# Side-chain changes in a minibinder against an actinomycete Nudix hydrolase

The target was a Nudix hydrolase domain-containing protein from Actinomycetes.

Target sequence: MAELPRHSVSVAGVVVRDDGRILVIRRADDGRWEPPGGVLELDETFEEGVRREVREETGVAVTVTRLTGVYKNLRRGVVALVFHCTPRTAREVGSSGGASPVDPPVGPRDGEAREVRWMSRDEVERMMLPAYAVRVGDAMARSGVAVRVHDGAVLLDTSAP

Starting binder: DDFDDDDFKILEALQRFILMLKRMEREIRRHHHHHGHGGDEMLRTLEKMIRAFRRRMKIFFRQ

This is the structural model for those sequences.
Amino acid sequence: MAELPRHSVSVAGVVVRDDGRILVIRRADDGRWEPPGGVLELDETFEEGVRREVREETGVAVTVTRLTGVYKNLRRGVVALVFHCTPRTAREVGSSGGASPVDPPVGPRDGEAREVRWMSRDEVERMMLPAYAVRVGDAMARSGVAVRVHDGAVLLDTSAP
Amino acid sequence: DDFDDDDFKILEALQRFILMLKRMEREIRRHHHHHGHGGDEMLRTLEKMIRAFRRRMKIFFRQ
């Protein structure tokens, strides 16, 4: 019997390329598309978690720029913190001309069948569930931090007190 | 139903295992000049285990 209410914390990055395309991954377990992300680990800052998840799931190194939204999955008890990010160039990753001694990045085909894409905004709207597609628009807003509640598929109306 | 206590026990265990594995990696790296191929193989194994635990957390804790 659970004695204390619990939430888990996840972080994700909406990585926006210079041409406006968004880095997204297809989940192996259900085939749904979402921004790269996952459970924040106990010894990580938010930015460390975002950089790690994006690198591990996509192979892309990023700069984390700002928090753009907080999303509560009411059915799963998950609070997701989502950050706007930009991809780093090879020169930005390595101070000595692009090569740094890091663990090899987990690429899009690292021995598990999963997909990584740079989607347009239109593709995001067509291919992602509403609860996840909205995060891209939130991250591309000029300013502010969205606060939203969803059920794993669609946003829930939370205008009541 | 949606808030399964067993799921959060799994989360806690996976988080603790990841911390333990990270400590082992740091210890191996701290002594890396003495480890040769054995140390490198163990680091690769630990990294695979960490990644597997991360994937399990992502499946259970859908954001």
């Amino acid at each position: 019997m659970a004695e204390l209410p619990r939430h888990s914390v996840s972080v994700a990055g909406v990585v926006v390329r210079d041409d406006g395309r968004i880095l997204v991954i297809r989940r192996a377990d259900d085939g749904r598309w979402e921004p790269p992300g996952g459970v924040l680990e106990l010894d990580e800052t938010f930015e460390e978690g975002v950089r790690r998840e994006v690198r591990e799931e996509t192979g892309v190194a990023v700069t984390v720029t700002r928090l753009t939204g907080v999303y509560k999955n009411l059915r799963r008890g998950v609070v997701a913190l989502v950050f706007h990010c930009t991809p780093r160039t090879a020169r930005e990753v390595g101070s000595s001309g692009g090569a740094s001694p890091v663990d090899p990045p987990v690429g899009p085909r690292d021995g598990e069948a999963r997909e990584v894409r740079w989607m347009s905004r239109d593709e995001v709207e067509r291919m992602m569930l509403p609860a996840y597609a909205v995060r891209v628009g939130d991250a591309m807003a000029r300013s502010g931090v969205a606060v939203r509640v969803h059920d794993g598929a669609v946003l829930l109306d939370t205008s009541a007190p | 139903d949606d808030f399964d206590d067993d799921d959060f026990k799994i989360l806690e265990a996976l988080q603790r295992f990841i911390l333990m594995l990270k400590r082992m990696e740091r210890e191996i790296r701290r002594h890396h000049h003495h480890h040769g191929h054995g140390g490198d193989e163990m680091l690769r194994t630990l990294e695979k285990m960490i990644r597997a635990f991360r994937r399990r957390m992502k499946i259970f804790f859908r954001q």

Nothing was measured in the laboratory: all structures and effects were computed predictions.

## The acidic target loops and the binder's C-terminus

The first mutant combined Q15S, K22R, R55E and I59H, and was a poorer predicted binder than the starting design, which remained the baseline. S15 lost glutamine's hydrogen bond to the backbone of target L40. R22 kept the salt bridge to target D43 but not to E41, and H59 lost contact with target D29. R55E replaced a salt bridge to target E112 with like charges side by side, a plausible cost among several.

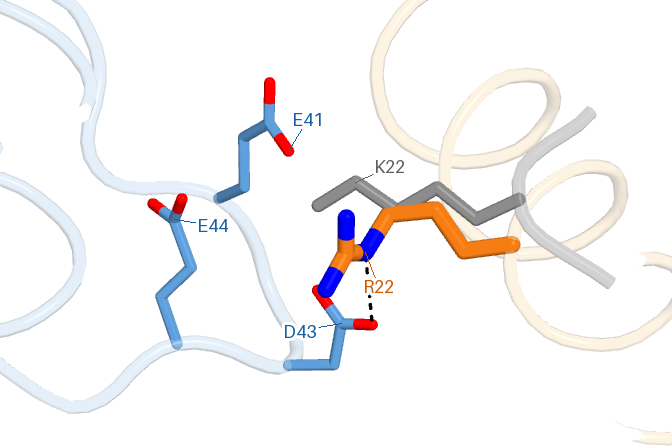
K22R near target E41, D43 and E44, with the old side chain gray, the new one orange and target residues blue. The close-ups each come from a single predicted structure, whose polar contacts are dashed; only those that persist from model to model count as bonds in the text.

With Q15L and Q63P, computed binding went up, and both were carried forward. In helix 1, L15 gave up the backbone hydrogen bond but packed against target V39, E41 and L42, a partly nonpolar patch suited to leucine. The terminal P63 kept contact with target S10 and R135, lost a hydrogen bond to H150, and settled against G37 and G38. Glycines leave the backbone exposed, which may have suited a compact ring.

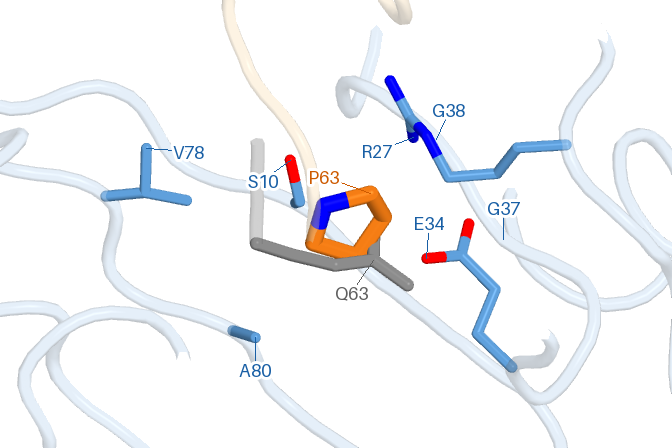
Q63P among target S10, R27, E34, G37, G38, V78 and A80.

G36T with P63Q lowered computed binding, so the baseline stood. Binder position 36, in a loop, had no lasting target contact as either residue. Q63 hydrogen-bonded to target E34, P35 and Y132 but gave up proline's packing on S10, G37 and G38. Close packing seemed to matter more here than polar bonds, although an indirect effect of G36T was possible.

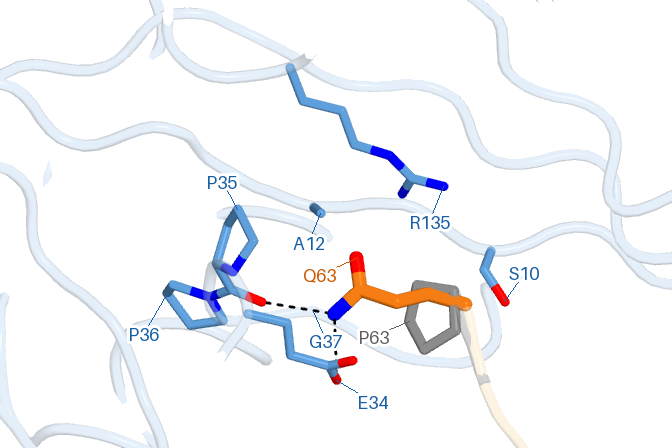
P63Q near target S10, E34, P35, G37 and R135.

## Helix 2 and the adjoining tail

The mutant carrying D5E, F8L, R54Y and K58R was a far poorer predicted binder, and no reliable binding arrangement emerged. In the baseline, binder D5 touched target E3, and F8 lay against target R6, H7 and S8. Binder R54 formed salt bridges with target E41 and E56, while K58 paired with target E34 and E57 and hydrogen-bonded to the G37 backbone. Tyrosine could not supply the charge at 54, and arginine may have been too bulky at 58.

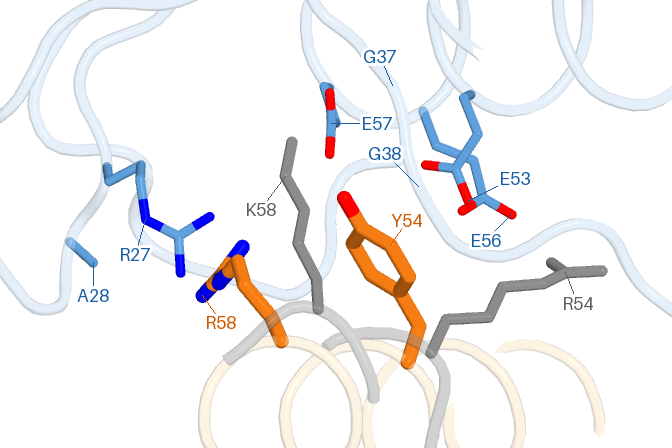
K58R and R54Y laid onto the baseline pose, near target R27, G37, E53, E56 and E57.

Computed binding also fell steeply with I59A and R62E, again leaving the binder's placement uncertain. I59 had only grazed target R27 and D29, whereas R62 had formed salt bridges with target D30 and E34. A glutamate beside those two acids would probably have been repelled.

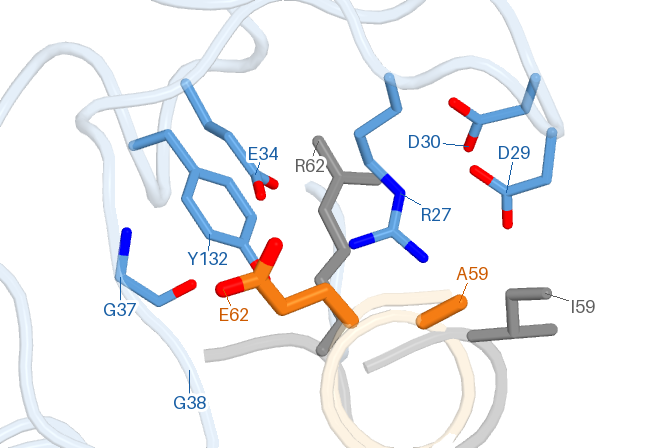
R62E and I59A laid onto the baseline pose, near target R27, D29, D30 and E34.

F3P, R51N, I59K and R62P gave a better predicted binder, which became the baseline. P3 kept contact with target R76 but not G77, N51 still packed against target D110, and K59 only brushed the target. P62 lost arginine's salt bridges, along with its unfavorable closeness to target R27, while binder P63 gained a backbone hydrogen bond to target Y132. A second proline may have stiffened the tail. The bridges at 62 were evidently dispensable, pointing to the added negative charge as the likelier problem with R62E.

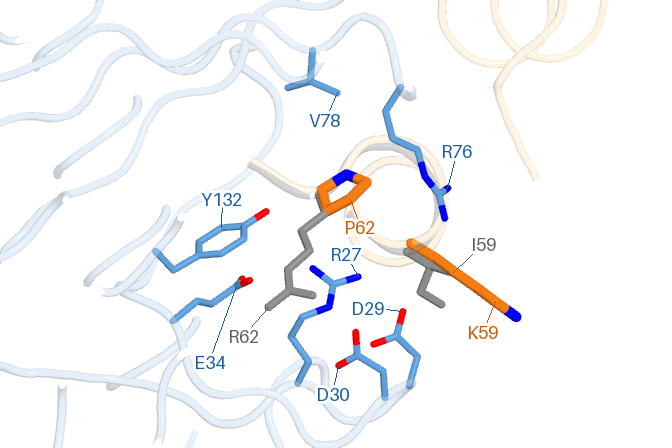
R62P and I59K near target R27, D29, D30, E34, R76 and Y132.

After K9L and P63T, computed binding dropped sharply and the binder shifted on the target. L9 lost lysine's salt bridge to target E3. T63 brushed many residues but lost proline's firm packing on target S10 and G37 and its hydrogen bond to Y132. Binder positions 2, 3 and 51 also lost contacts. The baseline was kept, with proline again appearing the better fit at 63.

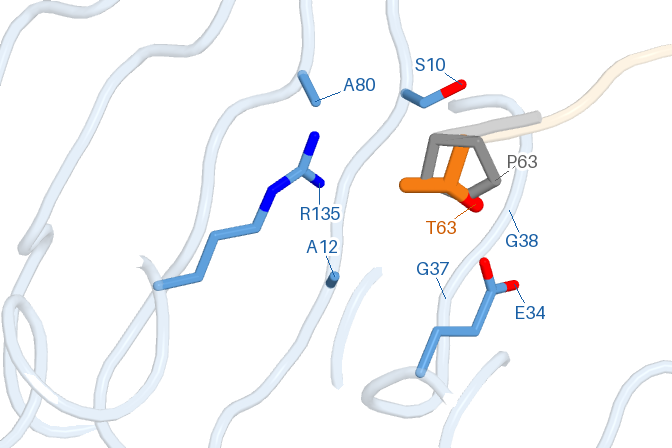
P63T among target S10, A12, E34, G37, G38, A80 and R135.

## Helix 1 and the surface around target S8

F8W, L11Q, L15Y and F61Q together made a much poorer predicted binder. W8 added contact with target S8, Y15 hydrogen-bonded to the backbone of target L42, and Q61 hydrogen-bonded to target S8 while still touching V78. However, Q11 lost leucine's packing on target S8 and V39, and binder positions 2, 3 and 18 lost contacts. The new hydrogen bonds apparently did not make up for reduced nonpolar packing.

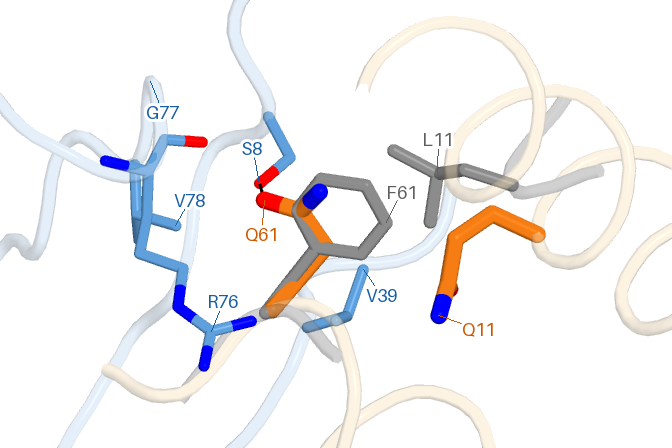
F61Q and L11Q near target S8, V39, R76, G77 and V78.

D2P, F8W, L11H and R30A raised computed binding, and all four entered the baseline. The larger ring of W8 covered target R6 and H7 and reached S8 and G77. H11 kept the packing on target S8 and V39 and added a hydrogen bond to S8, as a flat, polar ring can. P2 lost a salt bridge to target R75, position 30 remained without steady contact, and binder R26 gained a bridge to target D43. Since F8W also appeared in the preceding mutant, it did not ensure a gain by itself.

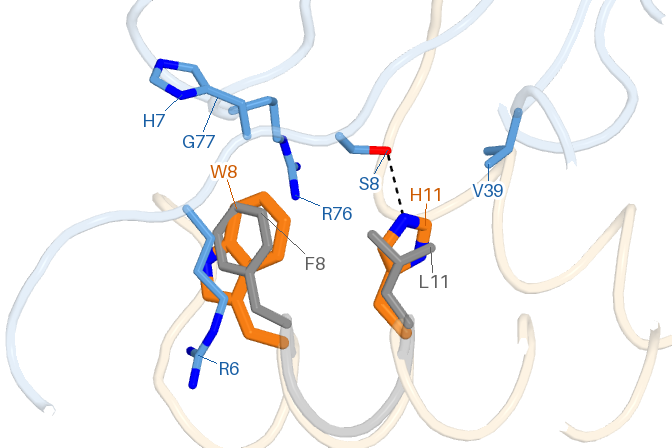
F8W and L11H near target R6, H7, S8, V39, R76 and G77.

## The charged contacts of both helices

Computed binding went far down with E12D, K22R, N51A and R54Q, and the mutant could not be placed reliably. Binder E12 had paired with target R6, K22 with target E41, D43 and E44, and N51 had touched target D110. The changes at 12 and 22 preserved charge but altered reach. R54Q removed the charge facing target E41 and E56, making it a likely contributor.

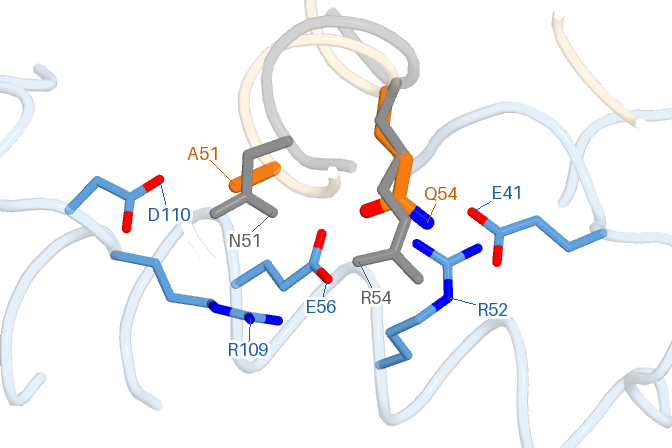
R54Q and N51A laid onto the baseline pose, near target E41, R52, E56, R109 and D110.

The combination H11L, E12Q, L15M and R54Q was likewise a far poorer predicted binder, with no dependable docking position. Leucine at 11 could not hydrogen-bond to target S8, and methionine put a more flexible chain where L15 had met target L42. The two glutamines removed the charges that had paired with target R6, E41 and E56, probably weakening the hold of both helices.

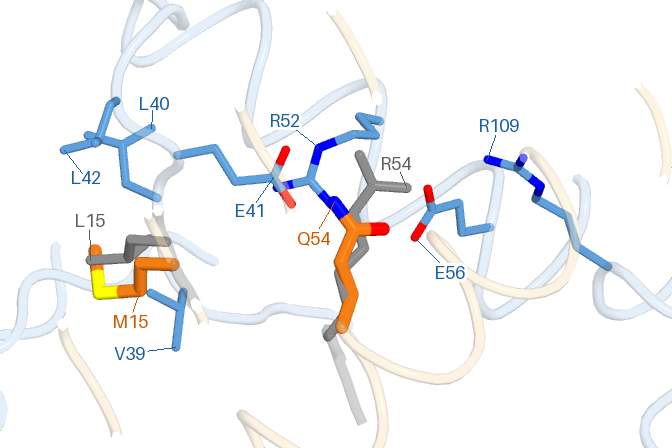
R54Q and L15M laid onto the baseline pose, near target V39, E41, L42, R52 and E56.

L15Q, N51R, K59I and P63Q, all returns to starting residues, sharply reduced computed binding and displaced the binder. None of the four kept a steady contact, whereas the baseline residues had touched target L42, D110, D29, and S10 and Y132, respectively. The result fitted the apparent preference for L15 and P63, without isolating either.

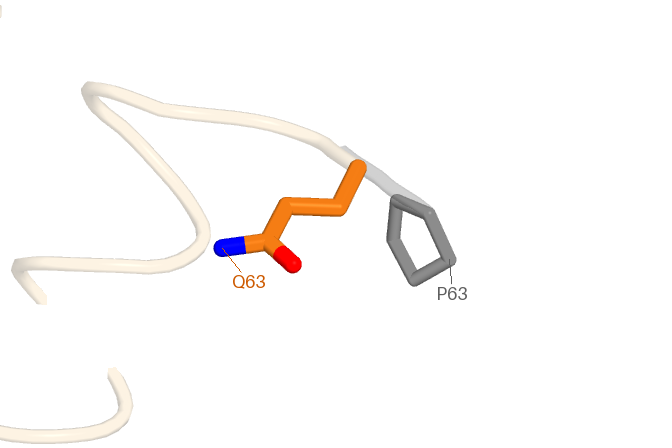
P63Q with the old binder laid onto the new pose, and no target residue close enough to be drawn.

With P3K, K22Y, N51Q and R54L, computed binding fell heavily and no clear arrangement remained. Lysine at 3 would have brought positive charge toward target R76, and Q51 lengthened the side chain beside target D110. Y22 and L54 could not form the salt bridges that had tied both helices to target E41 and nearby acids, a likely source of the loss.

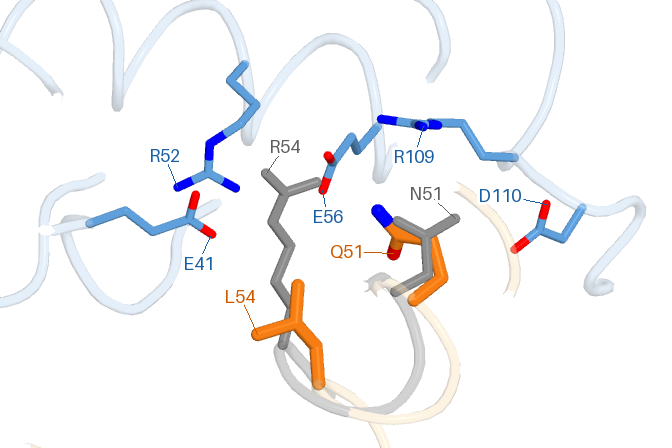
R54L and N51Q laid onto the baseline pose, near target E41, R52, E56, R109 and D110.

## Packing at the helix faces and chain ends

A much poorer predicted binder resulted from H11S, L15G, E47L and N51K, and its position was unresolved. Binder E47 had made no steady contact, and N51 had touched only target D110. Serine and glycine removed most of the bulk that had rested on target S8, V39 and L42. Glycine may also have destabilized helix 1.

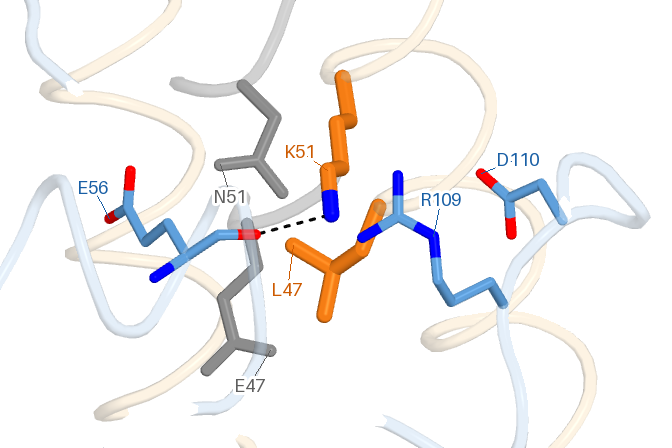
N51K and E47L near target E56, R109 and D110.

Computed binding went down with D1E, P3D, E12K and F61L. Binder position 1 made only glancing contacts before and after, and D3 lost proline's packing on target R76. K12 turned the salt bridge with target R6 into a like-charge encounter. L61 still met target V78 but no longer S8, which binder H11 also ceased to pack against. Both repulsion and looser packing could have contributed.

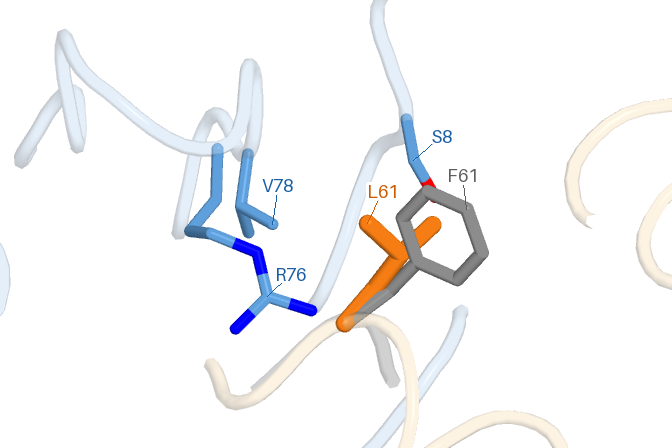
F61L near target S8, R76 and V78.

W8Y, L15E, K48N and R54E produced a large fall in computed binding, with no trustworthy arrangement. Binder K48 had lacked steady contact, and tyrosine offered less surface than W8 had spread over target R6, H7, S8 and G77. E15 put a charge by the nonpolar target L42, and E54 would have faced target E41 and E56, probably turning attraction into repulsion.

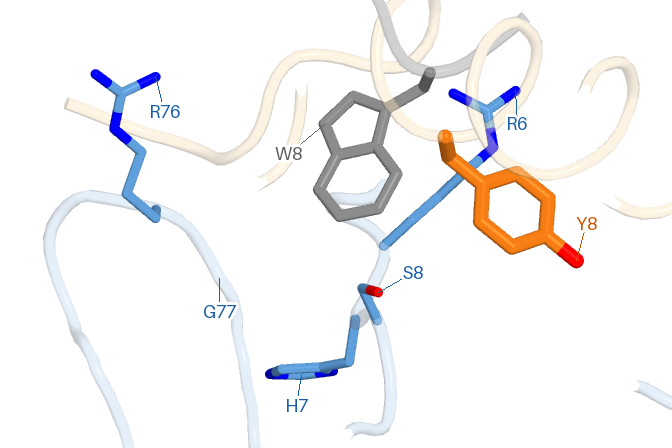
W8Y laid onto the baseline pose, near target R6, H7, S8, R76 and G77.

## The resulting interface

The best design carried D2P, F3P, F8W, L11H, Q15L, R30A, R51N, I59K, R62P and Q63P. It was a far better predicted binder than the starting design, with a confidently modelled interface.

Final binder: DPPDDDDWKIHEALLRFILMLKRMEREIRAHHHHHGHGGDEMLRTLEKMINAFRRRMKKFFPP

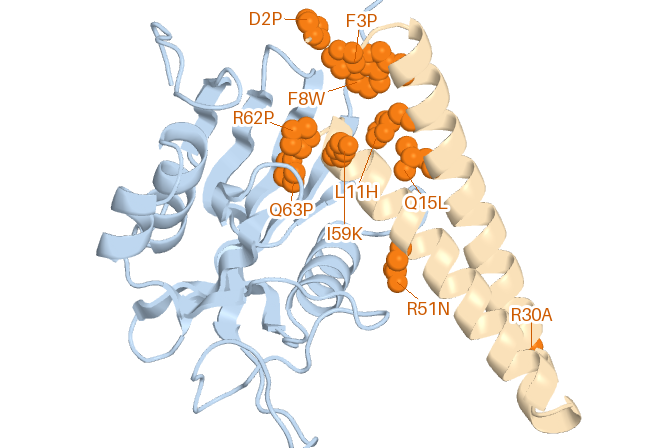
The whole final complex, with the target pale blue, the binder pale orange and side chains that differ from the start as orange spheres.

Because every mutant combined changes, the preferences at single positions were inferences. The predictions favored positive binder residues facing the target's acids: K22 and R26 at the E41–E44 loop, R54 at E41 and E56, R55 at E112, and K58 at E34 and E57. Every mutant that replaced R54 was a far poorer predicted binder. Target R6 was best met by acidic residues, binder D5 and E12.

For packing, the predictions favored a large aromatic at binder position 8, histidine at 11 against target S8 and V39, and leucine at 15 against target L42. In the tail, they favored phenylalanine at 61 against target S8 and V78, and prolines at 62 and 63, the latter resting on target S10. They disfavored acids at 54, 55 or 62, a positive charge at 12, small or polar residues at 15, and trading the close packing of P63 for polar side chains.